# Mutating a minibinder against a Desulfobacterales AMP-dependent synthetase/ligase domain

The target is an AMP-dependent synthetase/ligase domain-containing protein from Desulfobacterales.

Target sequence: MNISDIIKRHVRNTPDKTAVIFGERRITYAQLDALINRTADGLLKTGLKRGDVLSLFLPSIPELIISYLGTARAGITVNVVNAMLREQEVVYILKDCQSRAIIVDKARRPIIEAVKPELKSLEMVMVHNDAENKSYASLESILDQGSEDFKPVGTKGSDVCHLMYTSGTPFRGRQAFKTAFAG

Starting binder: GIRLDLDLPPEVDEAIRALAEIRPLEDDMGATLQTIEAMLERWENGEPATLDNAREAFDRFSR

Predicted starting complex, target first:
């Protein structure tokens, strides 16, 4: 089971029902599914592929959900970095999982800039919600390039779908598990 | 916050709904998504997916 499938029936049966509420933002199931597809397709268009690790270093905003489910739908391994972690924990985690890419918000961008020189695997930084961003790709451009009509390929039992780290310390919780969801 | 009706197996759905009564899932969406994935994996492996398992996972992911 791909985790991005957990909204599938609601998208089919109640597409106009509200799925996400965040402040004044309301996102329906149809809108959420479209954003997930655009994210998945947009990520693949950057050259990310099955087996690559994409890390999410974001606060609890709708874009975290969209990016998580979009990454999963693309078949890319998703790694969530706890939003409160600092440089030491972040470099440990990203180096350990060999993250190829990261999505980060404006507030966390300086942490990534400080640690990036130590991260040989990190090829792509995508910044969210930073009008002054001129150096990196943006999450907004990923969404703009991606198709709403994305057709996911089912995952196989040998696929690593997600990586999880507990506590986020350099000495603990490297991975909660590696798992594959059969689609 | 987030109000998602999800297509979860009944045992997992029950555990997540019960967790929502005792933890602020909407305040830590990363921990919530990771908890759901962990519980789905337990269920697929034939392991119990209980409130206690969900709470332990969420508390670890939210630190």
């Amino acid at each position: 089971m791909n985790i991005s499938d957990i909204i599938k029936r609601h998208v089919r049966n109640t597409p106009d029902k509200t799925a996400v509420i965040f402040g004044e933002r309301r996102i329906t199931y149809a809108q959420l599914d479209a954003l997930i597809n655009r994210t998945a397709d947009g990520l693949l268009k950057t050259g990310l592929k099955r087996g690559d690790v994409l890390s999410l270093f974001l606060p609890s905003i709708p874009e975290l959900i969209i990016s998580y489910l979009g990454t999963a739908r693309a078949g890319i391994t998703v790694n969530v970095v706890n939003a409160m972690l600092r440089e030491q924990e972040v470099v440990y985690i990203l180096k350990d999982c060999q993250s190829r890419a990261i999505i980060v918000d404006k507030a966390r961008r300086p942490i990534i800039e400080a640690v990036k020189p130590e991260l040989k695997s990190l090829e792509m930084v995508m910044v969210h919600n930073d009008a002054e961003n001129k150096s990196y790709a943006s999450l907004e451009s990923i969404l703009d390039q991606g198709s709403e009509d994305f057709k996911p390929v089912g995952t196989k039992g040998s696929d690593v779908c997600h990586l999880m780290y507990t506590s986020g310390t350099p000495f603990r919780g490297r991975q909660a598990f590696k798992t594959a969801f059969a689609g | 916050g987030i109000r998602l009706d999800l297509d979860l197996p009944p045992e997992v759905d029950e555990a997540i709904r019960a967790l929502a009564e005792i933890r602020p899932l909407e305040d830590d969406m990363g921990a919530t998504l990771q908890t759901i994935e962990a519980m789905l994996e337990r269920w697929e492996n034939g392991e119990p997916a209980t409130l206690d398992n969900a709470r332990e996972a969420f508390d670890r992911f939210s630190r």

All structures and mutation effects described here are computed predictions, not measurements.

1. The predicted outcome of D28V, A38W, L40R and R63N for target engagement is a large loss against the starting design, our first baseline. In that baseline, binder L40 rests against target M1 and the backbone of binder R63 hydrogen-bonds to target N82, while D28 and A38 only graze the target. The variant cannot be placed reliably, so its contacts are unknown, and no single mutation can be blamed.

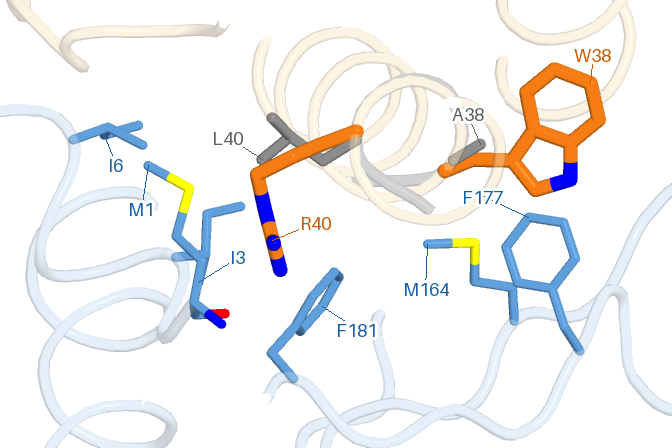
L40R and A38W, laid onto the baseline pose near target M1, M164 and F177, with old side chains gray, new ones orange and target residues blue. Throughout, dashed lines are the polar contacts of just the one model drawn; only those that persist from model to model count as bonds in the text.

2. Per the model, L33K, L40R, E41R and E44H together probably lower affinity sharply. Two binder leucines become charged: L33, which lies against target I65 and Y68, and L40, which meets target M1. Putting charges on these largely nonpolar surfaces is a plausible cost, but no dependable bound structure emerges to support the idea.

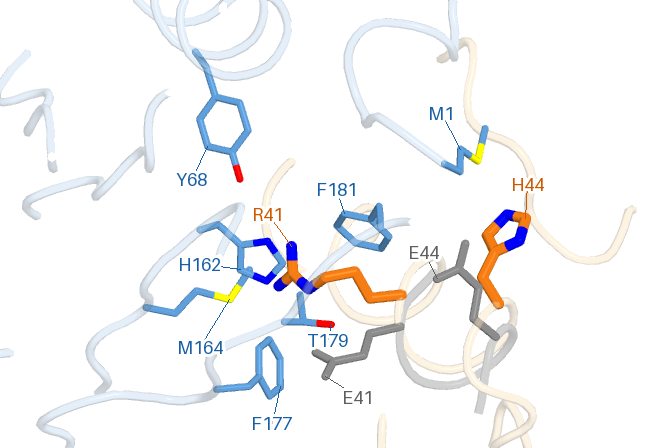
E44H and E41R, laid onto the baseline pose near target M1, F177 and T179.

3. Taken on its own, I2V appears to favor binding in the prediction. Binder I2 packs only against target I65, whereas the valine nestles among target F22, S60, I61, P62 and I65. Being one carbon smaller may let it seat more fully. Nearby, binder D5 gains a backbone hydrogen bond with target A19 and loses its salt bridge to target K17. This variant becomes the baseline.

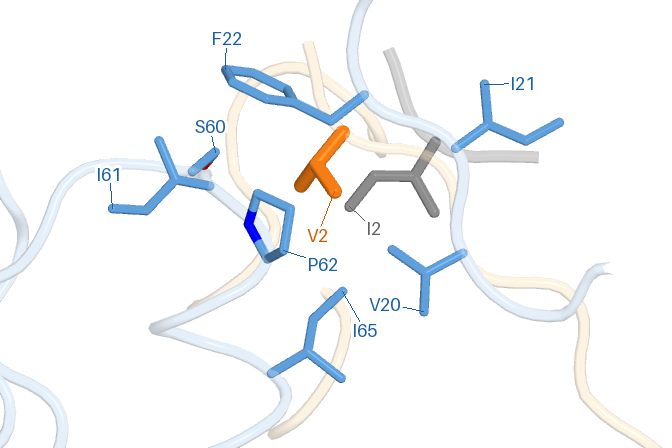
I2V, with the old binder laid onto the new pose, among target F22, S60, I61, P62 and I65.

4. With L33I, predicted binding deteriorates relative to the baseline. Binder L33 contacts target I65 and Y68, while isoleucine, which branches closer to the backbone, contacts Y68 and L69. Binder V2 also loses target S60, and binder L4 gains target A19. These small exchanges do not clearly explain the decline.

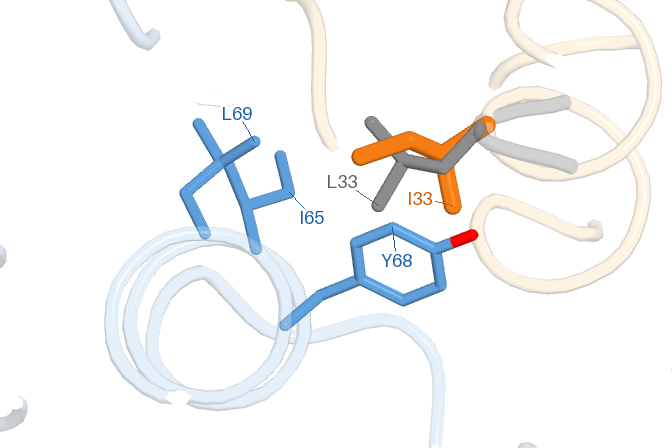
L33I beside target I65, Y68 and L69.

5. The computed outcome of V2A, L6F, D27P and F61W is a large loss of engagement. No trustworthy pose is found, leaving only the old contacts as clues. Alanine may underfill the site around binder V2, and the larger rings may crowd target I6 and M164. Proline could also constrain the binder loop whose backbone bonds to target S60.

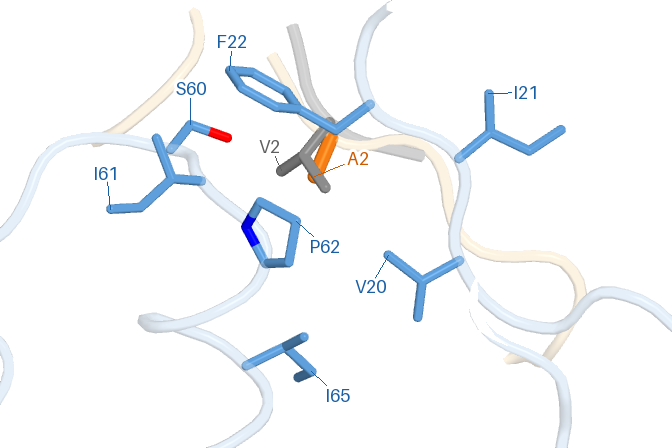
V2A beside target F22, P62 and I65.

6. Per the model, V2Y, Q34H, E37M and S62T probably reduce affinity greatly. Binder Y2 reaches target V20 but gives up I65. Binder M37 still touches target I3, yet lacks the carboxylate that hydrogen-bonds to target Y68 and H162. Binder positions 34 and 62 lose target V80 and N82 respectively, and the pose shifts. Any of these changes could contribute.

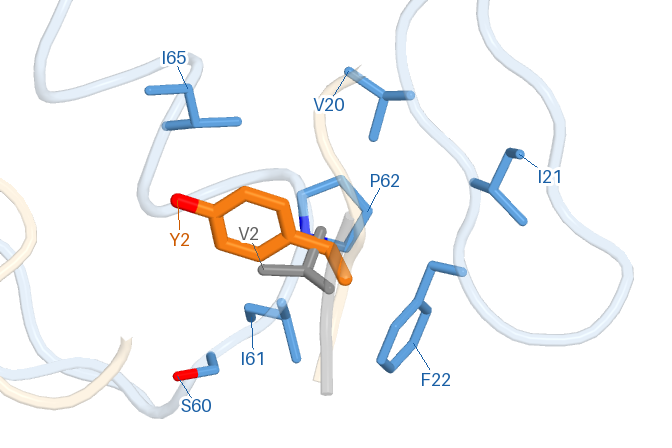
V2Y among target V20, F22, S60, I61 and P62.

7. By itself, L4Q appears to strongly disfavor binding in the model. Binder L4 sits in the first strand and leans on target I65. The glutamine holds no lasting contact, and the binder adopts a different pose. This suggests that the leucine is a hydrophobic anchor that a polar amide of similar size cannot replace.

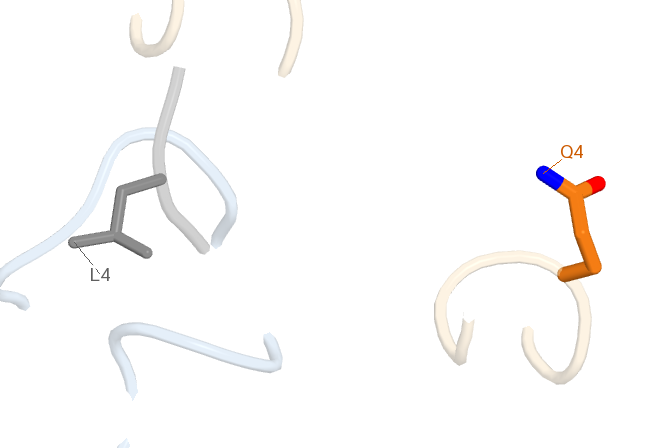
L4Q, with the old binder laid onto the new pose and no target residue close enough to draw.

8. For L4A with Q34R, modelled binding falls far below the baseline. Binder L4 and Q34 contact target I65 and V80 respectively, but neither replacement keeps a steady partner, and the binder again sits differently. The result fits a need for a substantial nonpolar residue at position 4, although the arginine may do harm too.

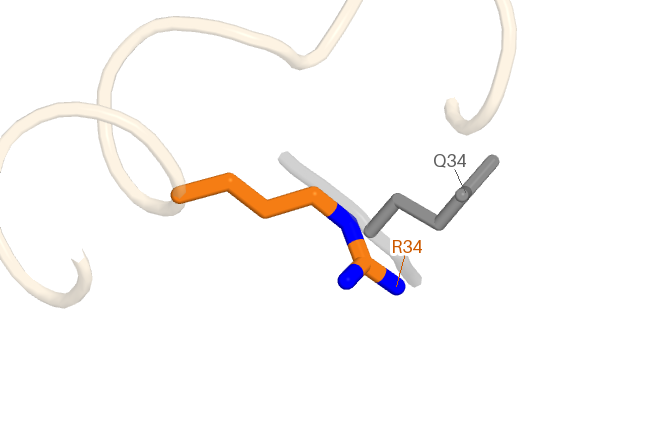
Q34R, with the old binder laid onto the new pose and no target residue within drawing range.

9. The predicted result of L33W is a large loss of engagement. The tryptophan keeps the leucine's contacts with target I65 and Y68 and adds I6 and L69. However, binder V2 loses target S60, and binder E44 lets go of target M1. The bulky ring may disturb the fit elsewhere, so touching more of the target need not help.

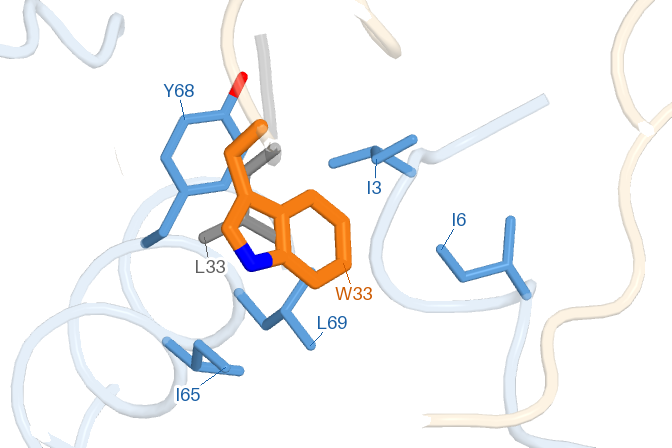
L33W among target I6, I65, Y68 and L69.

10. According to the model, D5W, E26D, M29L and Q34N probably lower affinity. Binder W5 lacks the backbone pairing that D5 makes with target A19, while position 26 remains peripheral. Binder L29 adds target L64, and binder position 34 trades target V80 for M164. Binder V2, though unchanged, loses target S60, P62 and I65, so a loosened N-terminal segment may outweigh the new contacts.

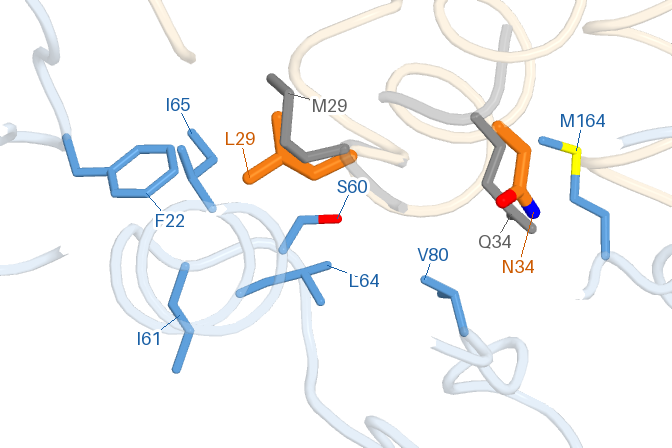
M29L and Q34N near target S60, L64, I65, V80 and M164.

11. Taken alone, L33Y is predicted to disfavor binding heavily. The tyrosine retains target Y68 and reaches I3, I6 and L69, but leaves I65. The pose shifts, and despite some new contacts, binder D7 loses its salt bridge to target R9 and binder D27 its backbone bond to target S60. As with tryptophan, the ring seems too large to fit without rearrangement.

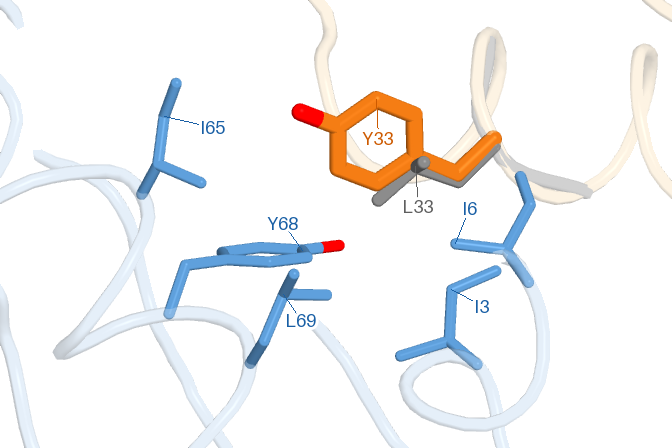
L33Y, with the old binder laid onto the new pose, near target I3, I6, Y68 and L69.

12. With I16M, predicted binding stays about level with the baseline. This position in the binder's first helix has no persistent target contact with either side chain, which probably explains why it tolerates one nonpolar residue in place of another. The mutation is not carried forward.

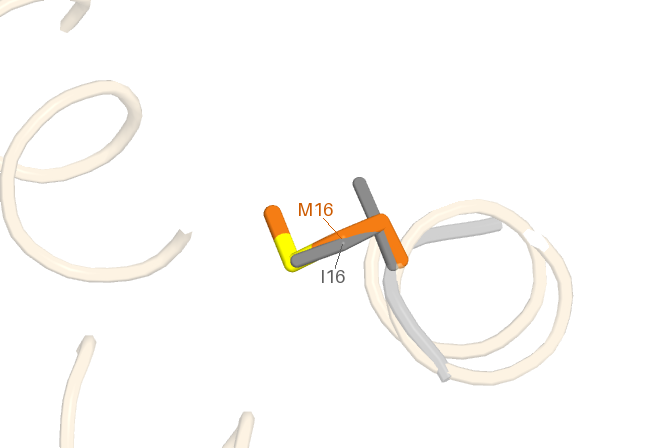
I16M, with no target residue near enough to be shown.

13. The computed outcome of D5E, D7E, D28N and R60A is an improvement in engagement. Binder E5 preserves the backbone bonds to target A19 and Y29 and now also packs against A19. Binder E7 keeps the salt bridge to target R9, binder N28 only brushes target S60, and binder A60 still meets target T166. The longer side chain at position 5 may help, but its effect is not isolated. All four mutations enter the baseline.

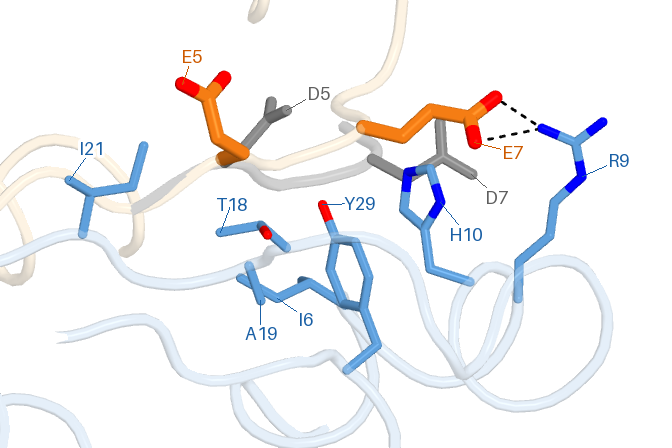
D7E and D5E beside target R9, H10, A19 and Y29.

14. Per the model, V2T with F61I probably weakens affinity a great deal. Threonine resembles valine in shape but swaps a methyl for a hydroxyl. Binder T2 hydrogen-bonds to the backbone of target S60 while losing packing against S60 and I61, possibly a poor trade in a mostly nonpolar site. Binder I61 still contacts target M164, though losing the aromatic ring could matter as well.

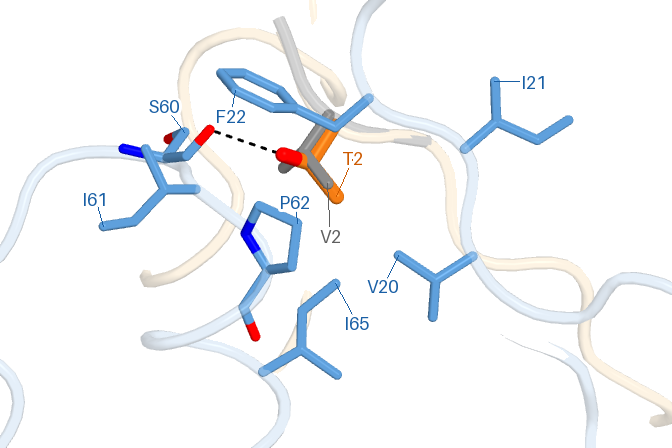
V2T among target F22, S60, I61, P62 and I65.

15. As a group, G1M, V2I, M29I and F61L appear strongly unfavorable for modelled binding. Binder I2 gains target V20 but loses F22 and S60, and the new terminal methionine hardly engages. Binder I29 and L61 add target L64 and T166 respectively. Meanwhile, binder E5 gains a salt bridge to target K17 but loses its pairing with A19. This echoes the starting design and suggests that isoleucine at position 2 seats the strand less well.

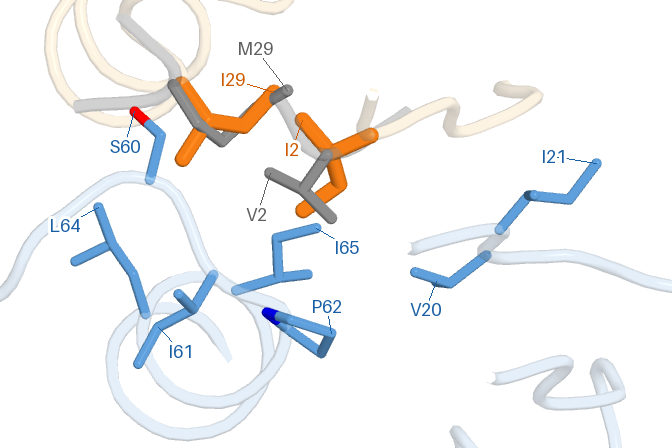
V2I and M29I near target V20, S60, I61, L64 and I65.

16. For R3N, predicted binding deteriorates severely against the baseline. Binder R3 both packs against target I21 and pairs with its backbone, whereas asparagine only skims target A19, V20 and I21. Asparagine is shorter and generally less suited to strands, which may be how a side-chain change costs a backbone hydrogen bond.

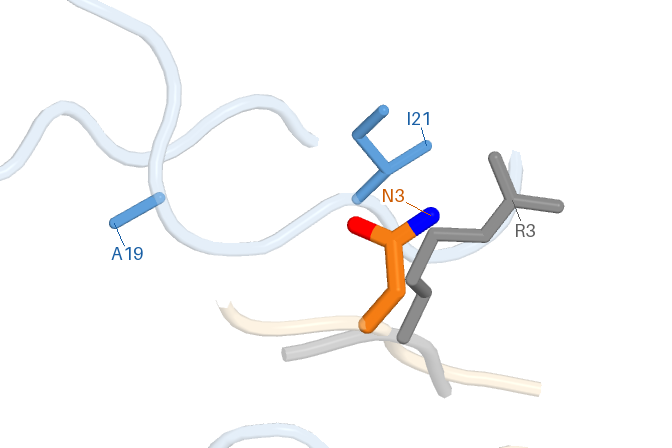
R3N beside target A19 and I21.

17. The predicted outcome of R3Y, N28L, L33W and F61Y is a large loss of engagement. The mutations alter binder residues facing target I21, S60, I65, Y68 and M164, and no convincing bound arrangement results. L33W is a suspect because it fares badly alone in an earlier baseline, but the other three cannot be judged separately.

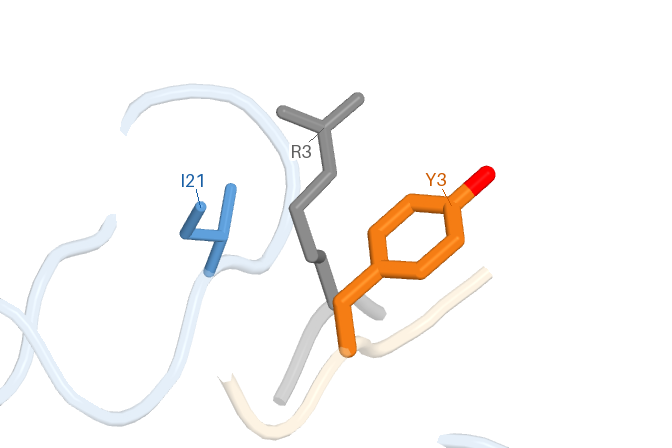
R3Y, laid onto the baseline pose beside target I21.

18. Per the model, L33I with E41A probably boosts affinity. Binder I33 again exchanges target I65 for L69 while keeping Y68, and alanine gives up the contact of binder E41 with target F177. Binder Q34 gains target Y68, and binder E7 loses target H10. Since L33I alone is a loss in variant 4, the difference may come from E41A, the mutations adopted in variant 13, or both; the contacts do not settle it. Both mutations are kept.

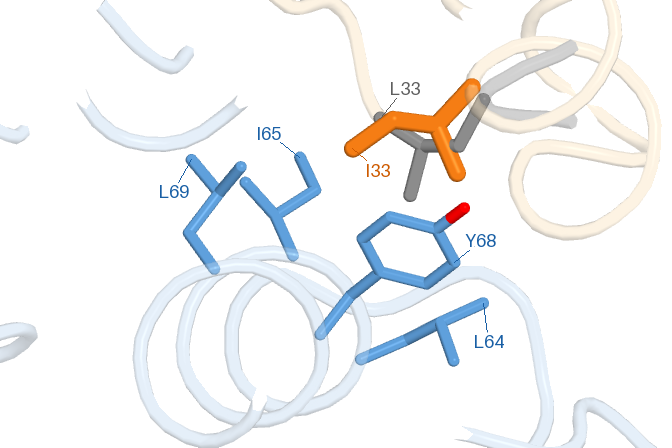
L33I beside target L64, I65, Y68 and L69.

Variant 18 is the best design overall. It carries I2V, D5E, D7E, D28N, L33I, E41A and R60A, has a confidently modelled interface, and is predicted to bind far better than the start.

Final binder: GVRLELELPPEVDEAIRALAEIRPLEDNMGATIQTIEAMLARWENGEPATLDNAREAFDAFSR

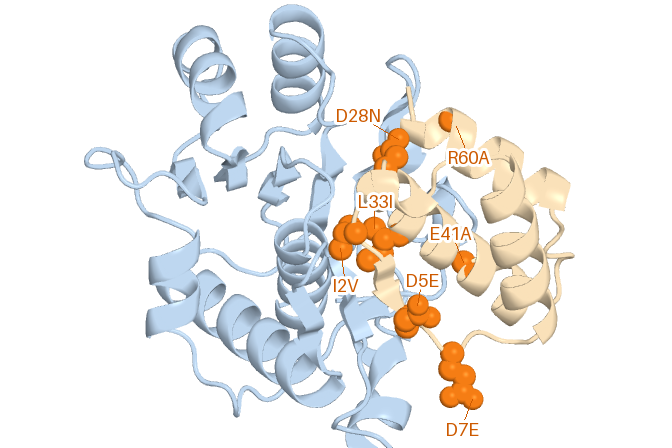
The final complex, with the target pale blue, the binder pale orange and side chains that differ from the start as orange spheres.

The predictions favor a binder whose N-terminal strand pairs with the target's strand, with binder R3 bonded to target I21 and binder E5 to target A19. Around that pairing, they favor a compact valine at binder position 2, among target F22, S60, I61, P62 and I65, and a leucine at position 4 against target I65. The best design also retains leucines at positions 6 and 8 over target I6, and an acidic residue at position 7 opposite target R9.

In the binder's helices, the favored arrangement places M29 against target S60 and I65, and a medium aliphatic residue at position 33 against target Y68, with leucine or isoleucine preferred according to the surrounding sequence. Binder Q34 meets target Y68 and V80, binder E37 hydrogen-bonds to target Y68, and binder F61 covers target M164, although none of these three is tested alone.

The clearest things to avoid, by these predictions, are asparagine at binder position 3, glutamine at position 4, and tryptophan or tyrosine at position 33. Smaller, larger and more polar replacements for V2 also look risky, though most of that evidence comes from combined mutations.